The target is an ABM domain-containing protein from Hymenochaetales.

Target sequence: MASTPDAFSNKVILVAQVSAKPGKGDDLQRYLTAIHKFSNSDGEPGCLTFRTSRSGDKFVVFEEYADKAAVAKHFEGEQFKAFVAAAPEIAEGGPTLAYYEEFTSA

Starting nanobody, numbered sequentially along the chain: QVQLQESGGGLVQAGGSLRLSCAASGNIRRIFFIGWYRQAPGKEREFVAGILGEYTFYADSVKGRFTISRDNAKNTVYLQMNSLKPEDTAVYYCAAMGADTPGTYWGQGTQVTVSS

Backbone model:
């Protein structure tokens, strides 16, 4: 898997994984929910997919962006910045970010 | 274990500048996020500035005055603080979150005092 999408020329798939600190799962979910709402809105048209999931204190987010510029734009979002600002207090460690290029039958 | 050591704090007149350093050492494989937080007496700790990969982030109260940067060869993050105000007076803490090493890490803090 790639650690950045720099070599990608088309759509970018990003799989993010993060764990909450004990007792902070609902707090982490609240921040991810805010990002989910914005990224699925007209405010972030370059975000094509943003799917959040949770198992206990573990979270996985499946993301799809039109291109690497759209990924950069996502990381400039105010809701993402709010998550980053809070993360040392609520997350067990930084999200693992893994980048993939989509492949299709066509 | 990851260890963080802040330096560069001190007393400065309003309008002045300081540069803080945060050196990371220990059992570091890869840092996902590293940033600065501050806490004034009687207030909650608040975010100041941070770096996630190639992206930089700033609290609204410091945008345009503070600049965060990183020297990857030295595992050190800098906070250049310009146009300082008395309201910037606080203990400044460095925090890091590891990508491959679970947990979050805090330094012991460095005092910044801005006199009017």
């Amino acid at each position: 898997m790639a650690s950045t999408p720099d070599a990608f020329s088309n759509k970018v798939i990003l799989v993010a994984q993060v764990s909450a600190k004990p007792g902070k799962g609902d707090d982490l979910q609240r921040y991810l929910t805010a990002i989910h709402k914005f990224s699925n809105s007209d405010g972030e048209p370059g975000c094509l997919t943003f799917r959040t999931s949770r198992s206990g204190d573990k979270f996985v987010v499946f993301e799809e962006y039109a291109d690497k510029a759209a990924v950069a734009k996502h990381f400039e979002g105010e809701q993402f910045k709010a998550f980053v600002a809070a993360a040392p207090e609520i997350a067990e460690g930084g999200p693992t970010l893994a980048y993939y290029e989509e492949f299709t039958s066509a | 274990q990851v260890q963080l050591q802040e330096s560069g704090g001190g007393l400065v007149q309003a309008g002045g500048s300081l540069r803080l350093s945060c050196a990371a050492s220990g059992n570091i494989r890869r840092i996902f996020f590293i940033g600065w937080y501050r806490q004034a007496p009687g207030k909650e700790r608040e975010f100041v500035a941070g770096i996630l990969g190639e992206y930089t982030f700033y609290a609204d109260s410091v945008k345009g005055r503070f600049t965060i940067s990183r020297d990857n060869a030295k595992n050190t993050v800098y906070l250049q603080m310009n146009s300082l105000k008395p309201e910037d007076t606080a203990v400044y803490y460095c925090a890091a979150m590891g990508a491959d090493t679970p947990g979050t890490y805090w330094g012991q803090g460095t005092q910044v005092t801005v006199s009017s």

All structures and effects on binding described here are computed predictions, not laboratory measurements.

With Phe57→Gly in CDR2 and Gly103→Leu in CDR3, the binder is predicted to bind far less avidly than the starting design, our first baseline. Phe57 had rested against the target's Phe80, Lys81 and Val84, while Gly103 made a backbone hydrogen bond with the target's Glu92. Removing a ring and restricting a flexible glycine could each do harm, but the variant has no reliable pose to inspect.

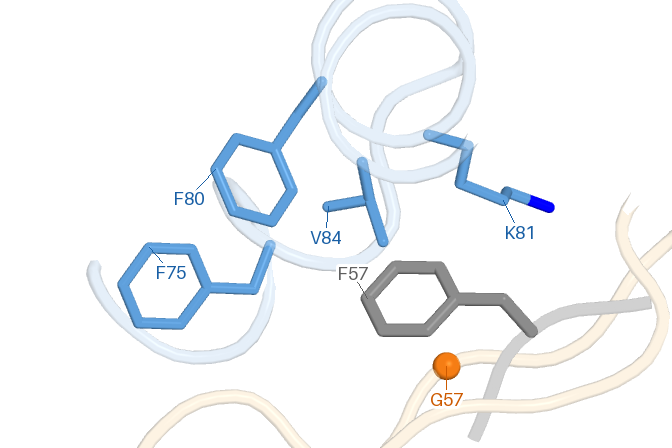
Phe57→Gly near the target's Phe80, Lys81 and Val84, with old side chains gray, new ones orange and target residues blue. The close-ups each come from a single predicted structure, whose polar contacts are dashed; the text counts only contacts that most of the models share.

If CDR3 is edited by Ala99→Leu and Thr101→Asp, the binder is predicted to bind more strongly. Neither old residue had a steady contact. Now Leu99 makes hydrophobic contact with the target's Leu97, and the Asp101 backbone hydrogen-bonds to the target's Gly94. Framework Arg45 also gains a salt bridge to the target's Glu89, although some aromatic contacts elsewhere lapse. Both swaps enter the baseline.

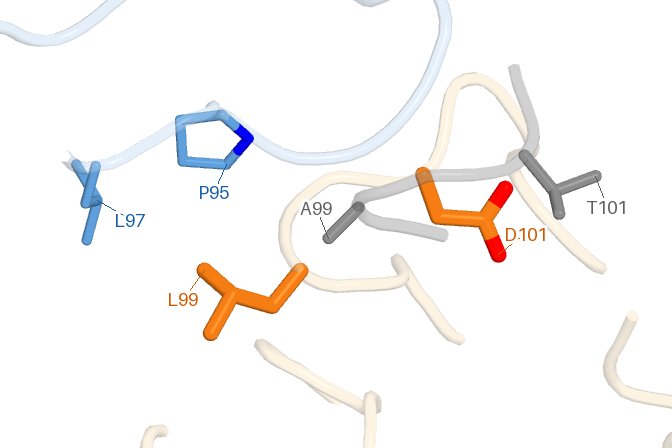
Thr101→Asp and Ala99→Leu beside the target's Pro95 and Leu97.

Combining Tyr55→Thr and Phe57→Leu in CDR2 with Ala95→Phe and Gly98→Asn in CDR3 gives a predicted affinity loss. Thr55 lacks the tyrosine's hydrogen bond to the target's Glu76, Leu57 keeps the target's Val84 but releases Lys81, and Asn98 loses the backbone bond to the target's Gly94. Phe95 meets the target's Pro88, as alanine already did. No single swap can be blamed.

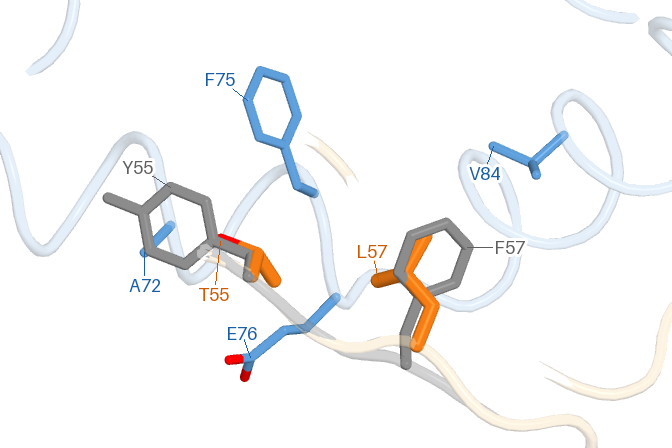
Phe57→Leu and Tyr55→Thr near the target's Ala72, Phe75, Glu76 and Val84, with the old binder overlaid on the new pose.

The Leu99→Val variant, modelled with the target, is seemingly a weaker binder. Leucine reached the target's Leu97, whereas valine, one carbon shorter, only grazes the target's Thr96. Reach probably matters here as well as hydrophobicity, so Leu99 stays.

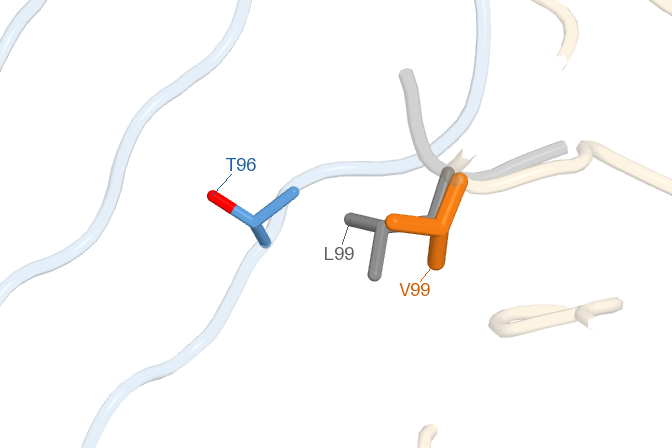
Leu99→Val beside the target's Thr96.

A design carrying Asp100→Leu and Gly103→Ala in CDR3 is expected to bind far less avidly than the baseline, and its placement is uncertain. Asp100 had lain against the target's Thr96 and hydrogen-bonded to the backbone of the target's Pro95 and Leu97. Leucine's side chain cannot form hydrogen bonds, a plausible cost, though replacing the lightly contacting Gly103 might also disturb the loop.

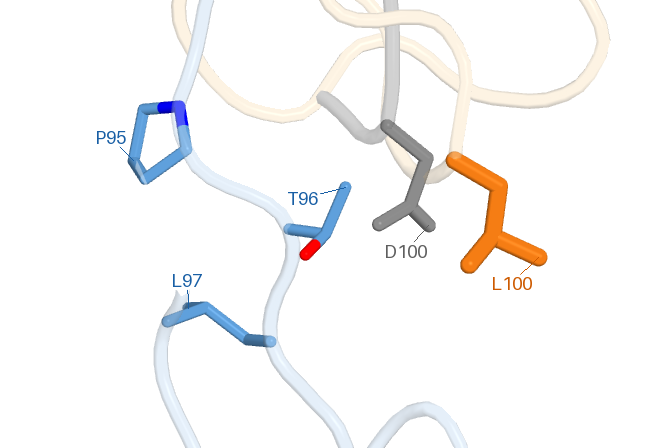
Asp100→Leu beside the target's Pro95, Thr96 and Leu97.

Predicted binding after Met97→Leu in CDR3 is stronger. Both side chains nestle against the target's Ala87, Pro88, Gly93 and Gly94, and the binder's Pro102 actually loses a backbone hydrogen bond, so the contacts do not explain the gain. Perhaps the less flexible leucine fits this shallow surface more snugly. It joins the baseline.

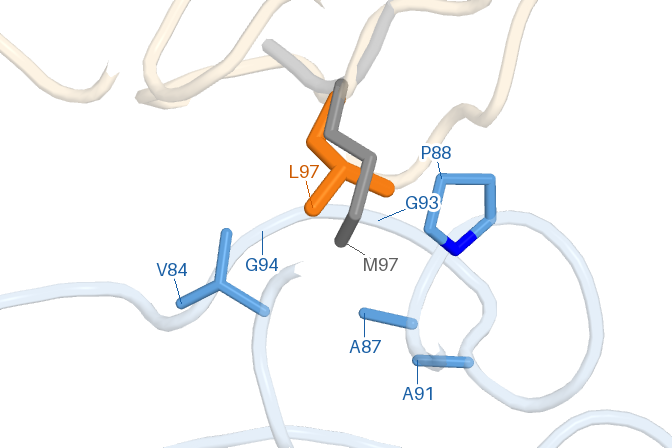
Met97→Leu among the target's Ala87, Pro88, Gly93 and Gly94.

With Phe57→Trp and CDR3's Thr104→Trp, the binder is computed to bind far less avidly. Phe57 had touched the target's Lys81. Thr104 had leaned on the target's Pro88 and hydrogen-bonded to its Lys21 and the Glu92 backbone. Tryptophan may be too bulky at either site, but no dependable pose emerges to show which.

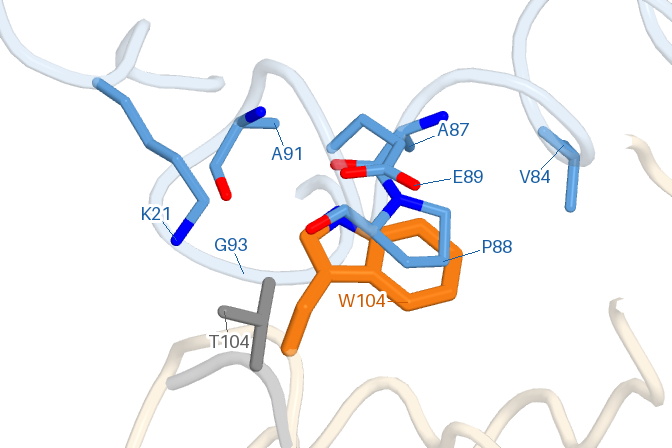
Thr104→Trp near the target's Lys21, Pro88 and Glu89, with the variant overlaid on the baseline pose.

If CDR1 receives Phe33→Leu, the binder is expected to bind less strongly. The phenyl ring spanned the target's Val84 and Pro88, while leucine reaches only Val84. The salt bridge from the binder's Arg45 also disappears. A flat aromatic face suits a proline ring, which may be why Phe33 does better.

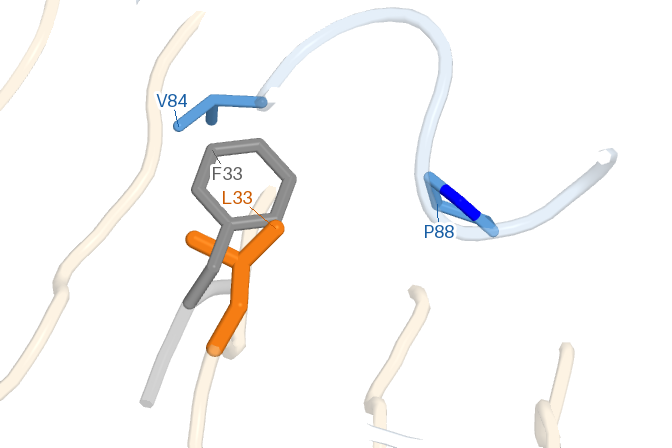
Phe33→Leu beside the target's Val84 and Pro88.

Making Phe32→Met in CDR1 together with Ala95→Met, Gly103→Leu and Thr104→His brings a large predicted affinity loss. In the baseline, Phe32 bridges the target's Phe80 and Pro95, Ala95 and Thr104 touch its Pro88, and Gly103 and Thr104 bond to its Glu92 backbone. Enlarging several CDR3 residues could crowd this area, though the model cannot place the variant convincingly.

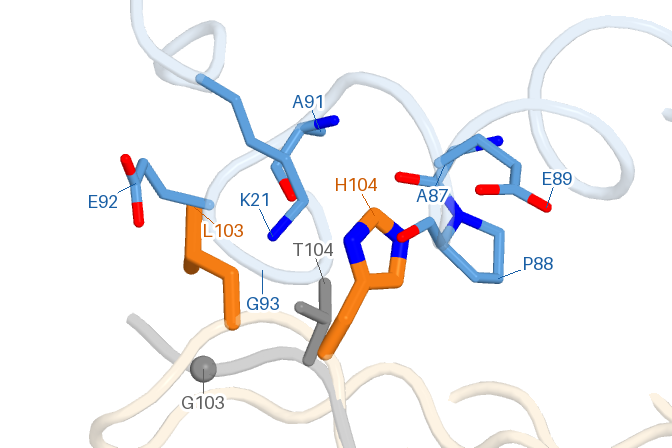
Thr104→His and Gly103→Leu near the target's Lys21, Pro88 and Glu92, with the variant overlaid on the baseline pose.

The variant with Phe57→Leu alone is, as modelled, a much weaker binder. Position 57 trades the target's Lys81 for its Phe75. Farther away, the binder's Phe32 loses the target's Phe80, and the binder's Leu97 loses the target's Ala87. The spread of these losses suggests that one CDR2 swap can alter how the other loops sit.

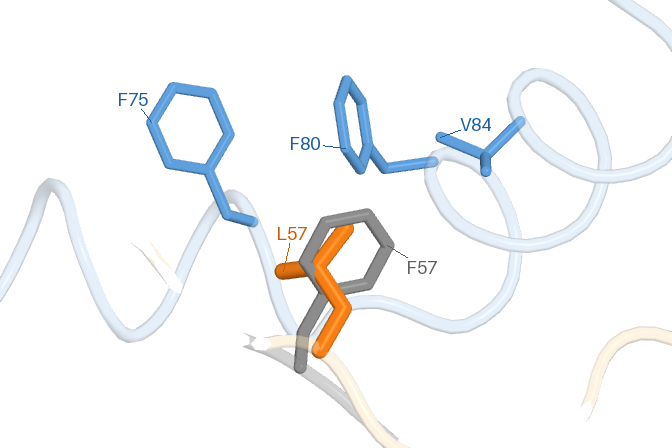
Phe57→Leu near the target's Phe75, Phe80 and Val84, with the old binder overlaid on the new pose.

A design with Phe33→Leu, Phe57→Val, Gly103→Asn and Thr104→Val is predicted to bind less avidly than the baseline. The pose shifts, leaving Leu33 only brushing the target's Val84, and positions 103 and 104 lose their hydrogen bonds. Val57 and Val104 do retain the target's Lys81 and Pro88, respectively. Because Phe33→Leu is unfavorable by itself, this result says little about the other swaps.

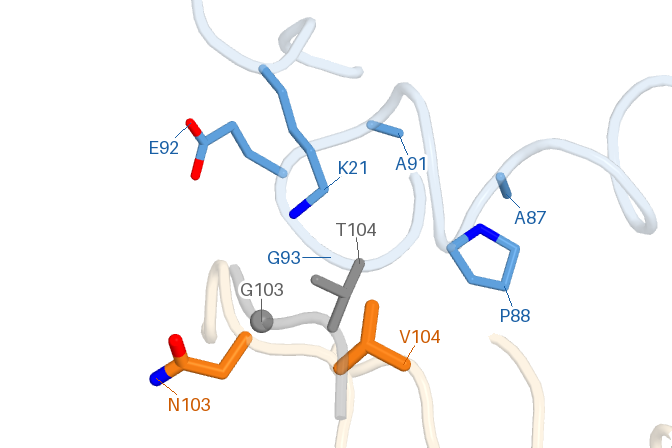
Thr104→Val and Gly103→Asn near the target's Lys21, Pro88 and Glu92.

Predicted binding after Leu97→Phe, Leu99→Ser, Gly103→Asn and Thr104→Leu is far weaker, with no trustworthy pose. The binder's Leu97 and Thr104 had both met the target's Pro88, so larger replacements may compete for room. Gly103 had bonded to the target's Glu92 backbone, while Leu99 only skimmed the target's Pro95. The individual effects cannot be separated.

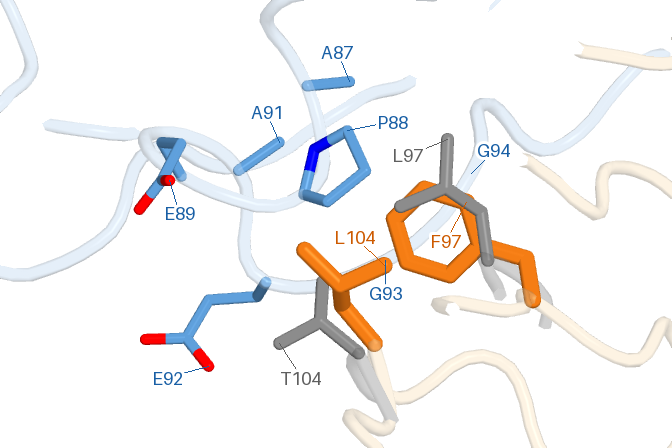
Leu97→Phe and Thr104→Leu near the target's Pro88, Glu92 and Gly94, with the variant overlaid on the baseline pose.

With Leu52→Tyr in CDR2 and Thr104→Val, the binder is expected to bind more avidly. Leu52 touched the target's Phe80 and Val84. Tyrosine lies against the target's Phe75, Phe80 and Lys81 and hydrogen-bonds to the Phe75 backbone, serving both the greasy and polar parts of this helical patch. Val104, similar in shape to threonine, gives up its hydrogen bonds but contacts the target's Pro88 and Glu92. The pair enters the baseline.

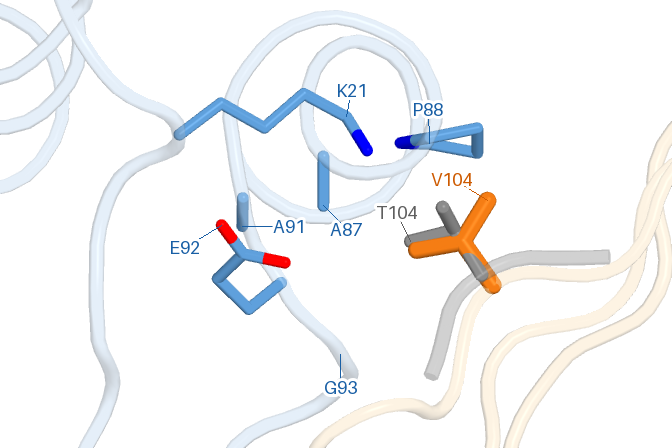
Thr104→Val near the target's Lys21, Pro88 and Glu92.

If the binder is edited by Tyr52→Phe and Tyr55→Phe, it is predicted to bind less strongly. Only the hydroxyl groups are removed. Position 52 loses its hydrogen bond to the target's Phe75 backbone and its contact with Lys81, while position 55 loses its bond to the target's Ala72 backbone and its contact with Phe75. At least one hydroxyl apparently helps, and both tyrosines stay.

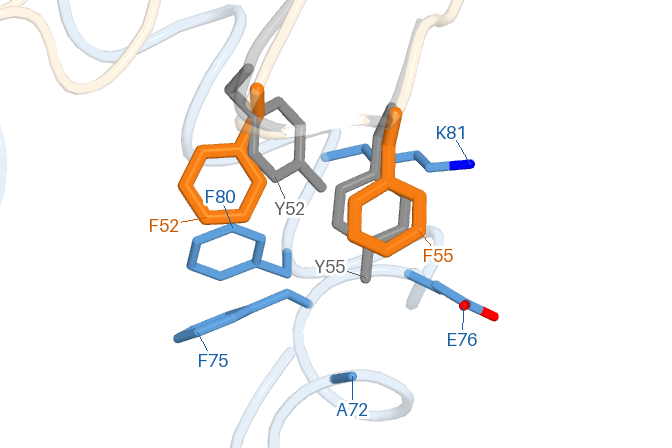
Tyr52→Phe and Tyr55→Phe near the target's Ala72, Phe75, Glu76, Phe80 and Lys81.

Pairing Arg30→Asn in CDR1 with Pro102→Asp in CDR3 leaves predicted affinity about level. Position 30 has no steady contact before or after, and position 102 stays at the fringe near the target's Glu92. Such peripheral sites seem to tolerate changes in charge. The baseline is unchanged.

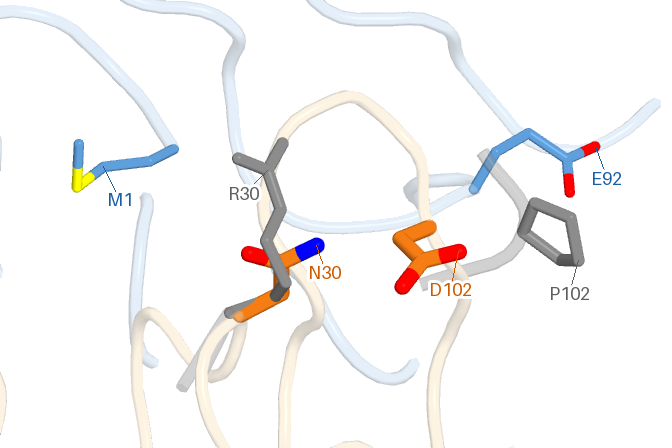
Pro102→Asp and Arg30→Asn, shown with the target's Met1 and Glu92.

The variant combining Tyr55→Asn, Phe57→Val, Gly98→Phe and Gly103→Asn is seemingly a stronger binder in the model. The swapped residues do not explain it: Asn55 keeps only the target's Glu76, Val57 keeps only its Lys81, and positions 98 and 103 lose their backbone bonds. Elsewhere, however, the binder's Phe32, Phe33 and Tyr52 gain the target's Leu97, Pro88 and Val84, respectively. The combination may seat these aromatic rings better, and all four swaps enter the baseline.

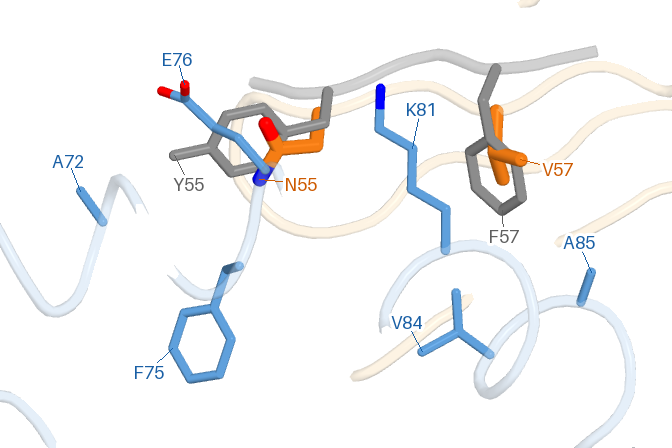
Tyr55→Asn and Phe57→Val near the target's Phe75, Glu76, Lys81 and Ala85.

A design with Phe98→Arg and Val104→Leu is expected to bind less avidly than the baseline. Position 98 makes only glancing contact either way. Leu104 leaves the target's Pro88 for Gly93, which the binder's Leu97 no longer touches. The longer side chain may be displacing its neighbor, although the arginine could also contribute.

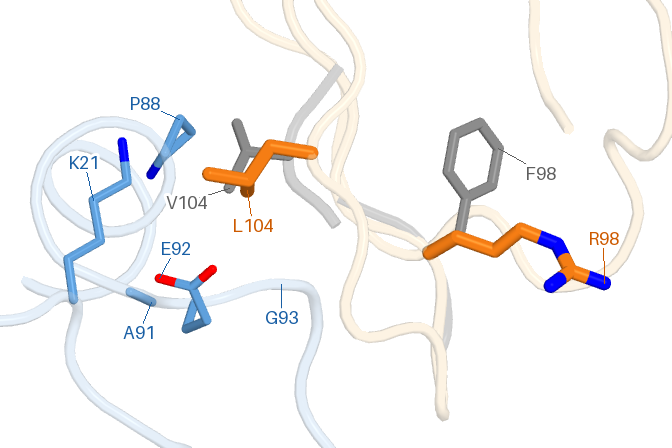
Val104→Leu and Phe98→Arg near the target's Pro88, Glu92 and Gly93.

Predicted binding after Phe33→Trp and Leu97→Tyr is weaker. Trp33 keeps the target's Val84 but exchanges Pro88 for Ala85. Tyr97 retains leucine's contacts and adds a hydrogen bond to the target's Val84 backbone, yet the binder's Phe32 loses the target's Pro95 and Leu97. The extra bulk probably disrupts more than the new bond repays.

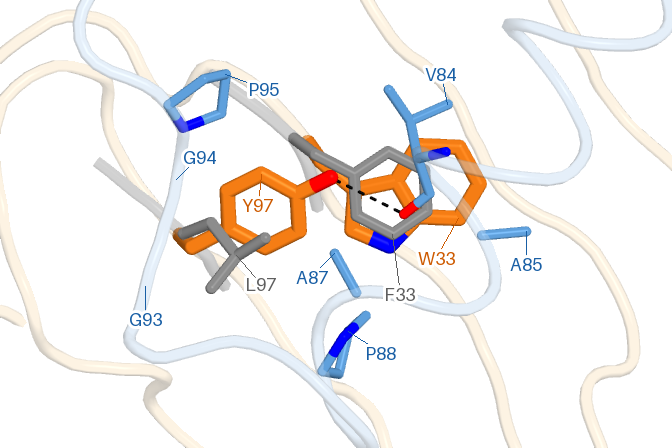
Leu97→Tyr and Phe33→Trp near the target's Val84, Ala85, Pro88 and Pro95.

The best design overall is therefore the standing baseline, carrying Leu52→Tyr, Tyr55→Asn, Phe57→Val, Met97→Leu, Gly98→Phe, Ala99→Leu, Thr101→Asp, Gly103→Asn and Thr104→Val. Its interface is modelled with confidence, and it is predicted to bind far better than the start.

Final sequence: QVQLQESGGGLVQAGGSLRLSCAASGNIRRIFFIGWYRQAPGKEREFVAGIYGENTVYADSVKGRFTISRDNAKNTVYLQMNSLKPEDTAVYYCAALFLDDPNVYWGQGTQVTVSS

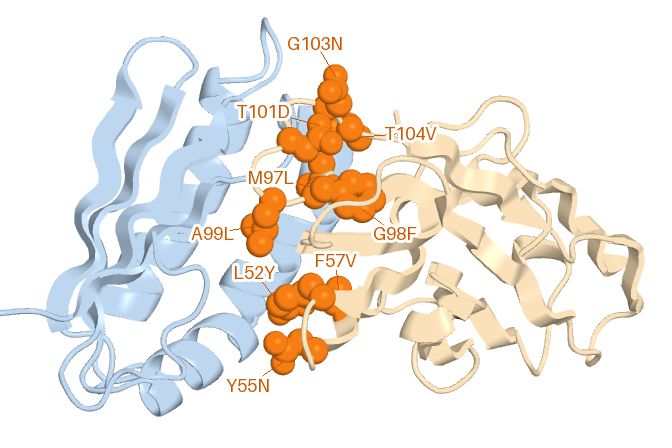
The final complex, with the target pale blue, the binder pale orange and side chains that differ from the start as orange spheres.

The predictions favor a binder that covers the target's helical surface from Phe75 to Glu89 with aromatic rings: phenylalanines at 32 and 33, and a tyrosine at 52 that also hydrogen-bonds to the backbone. Around the target's Pro88 they favor modest aliphatic side chains, namely the binder's Ala95, Leu97 and Val104. Along the target's Gly94 to Leu97, they favor leucine's reach at binder position 99 and the hydrogen bonds of Asp100 and Asp101. The framework contributes too, with Tyr37, Phe47 and Trp106 against the target's Ala85 or Pro88, and Arg45 paired with its Glu89.

The predictions disfavor leucine at binder positions 33 and 57 and valine at 99, each tested alone. More tentatively, since these swaps came in groups, they argue against aromatics at 97, anything larger than valine at 104, alanine or leucine at 103, and removing both CDR2 tyrosine hydroxyls while keeping the rings. Val57 and Asn103 appear in both predicted gains and losses, so they are favored only as part of the final combination.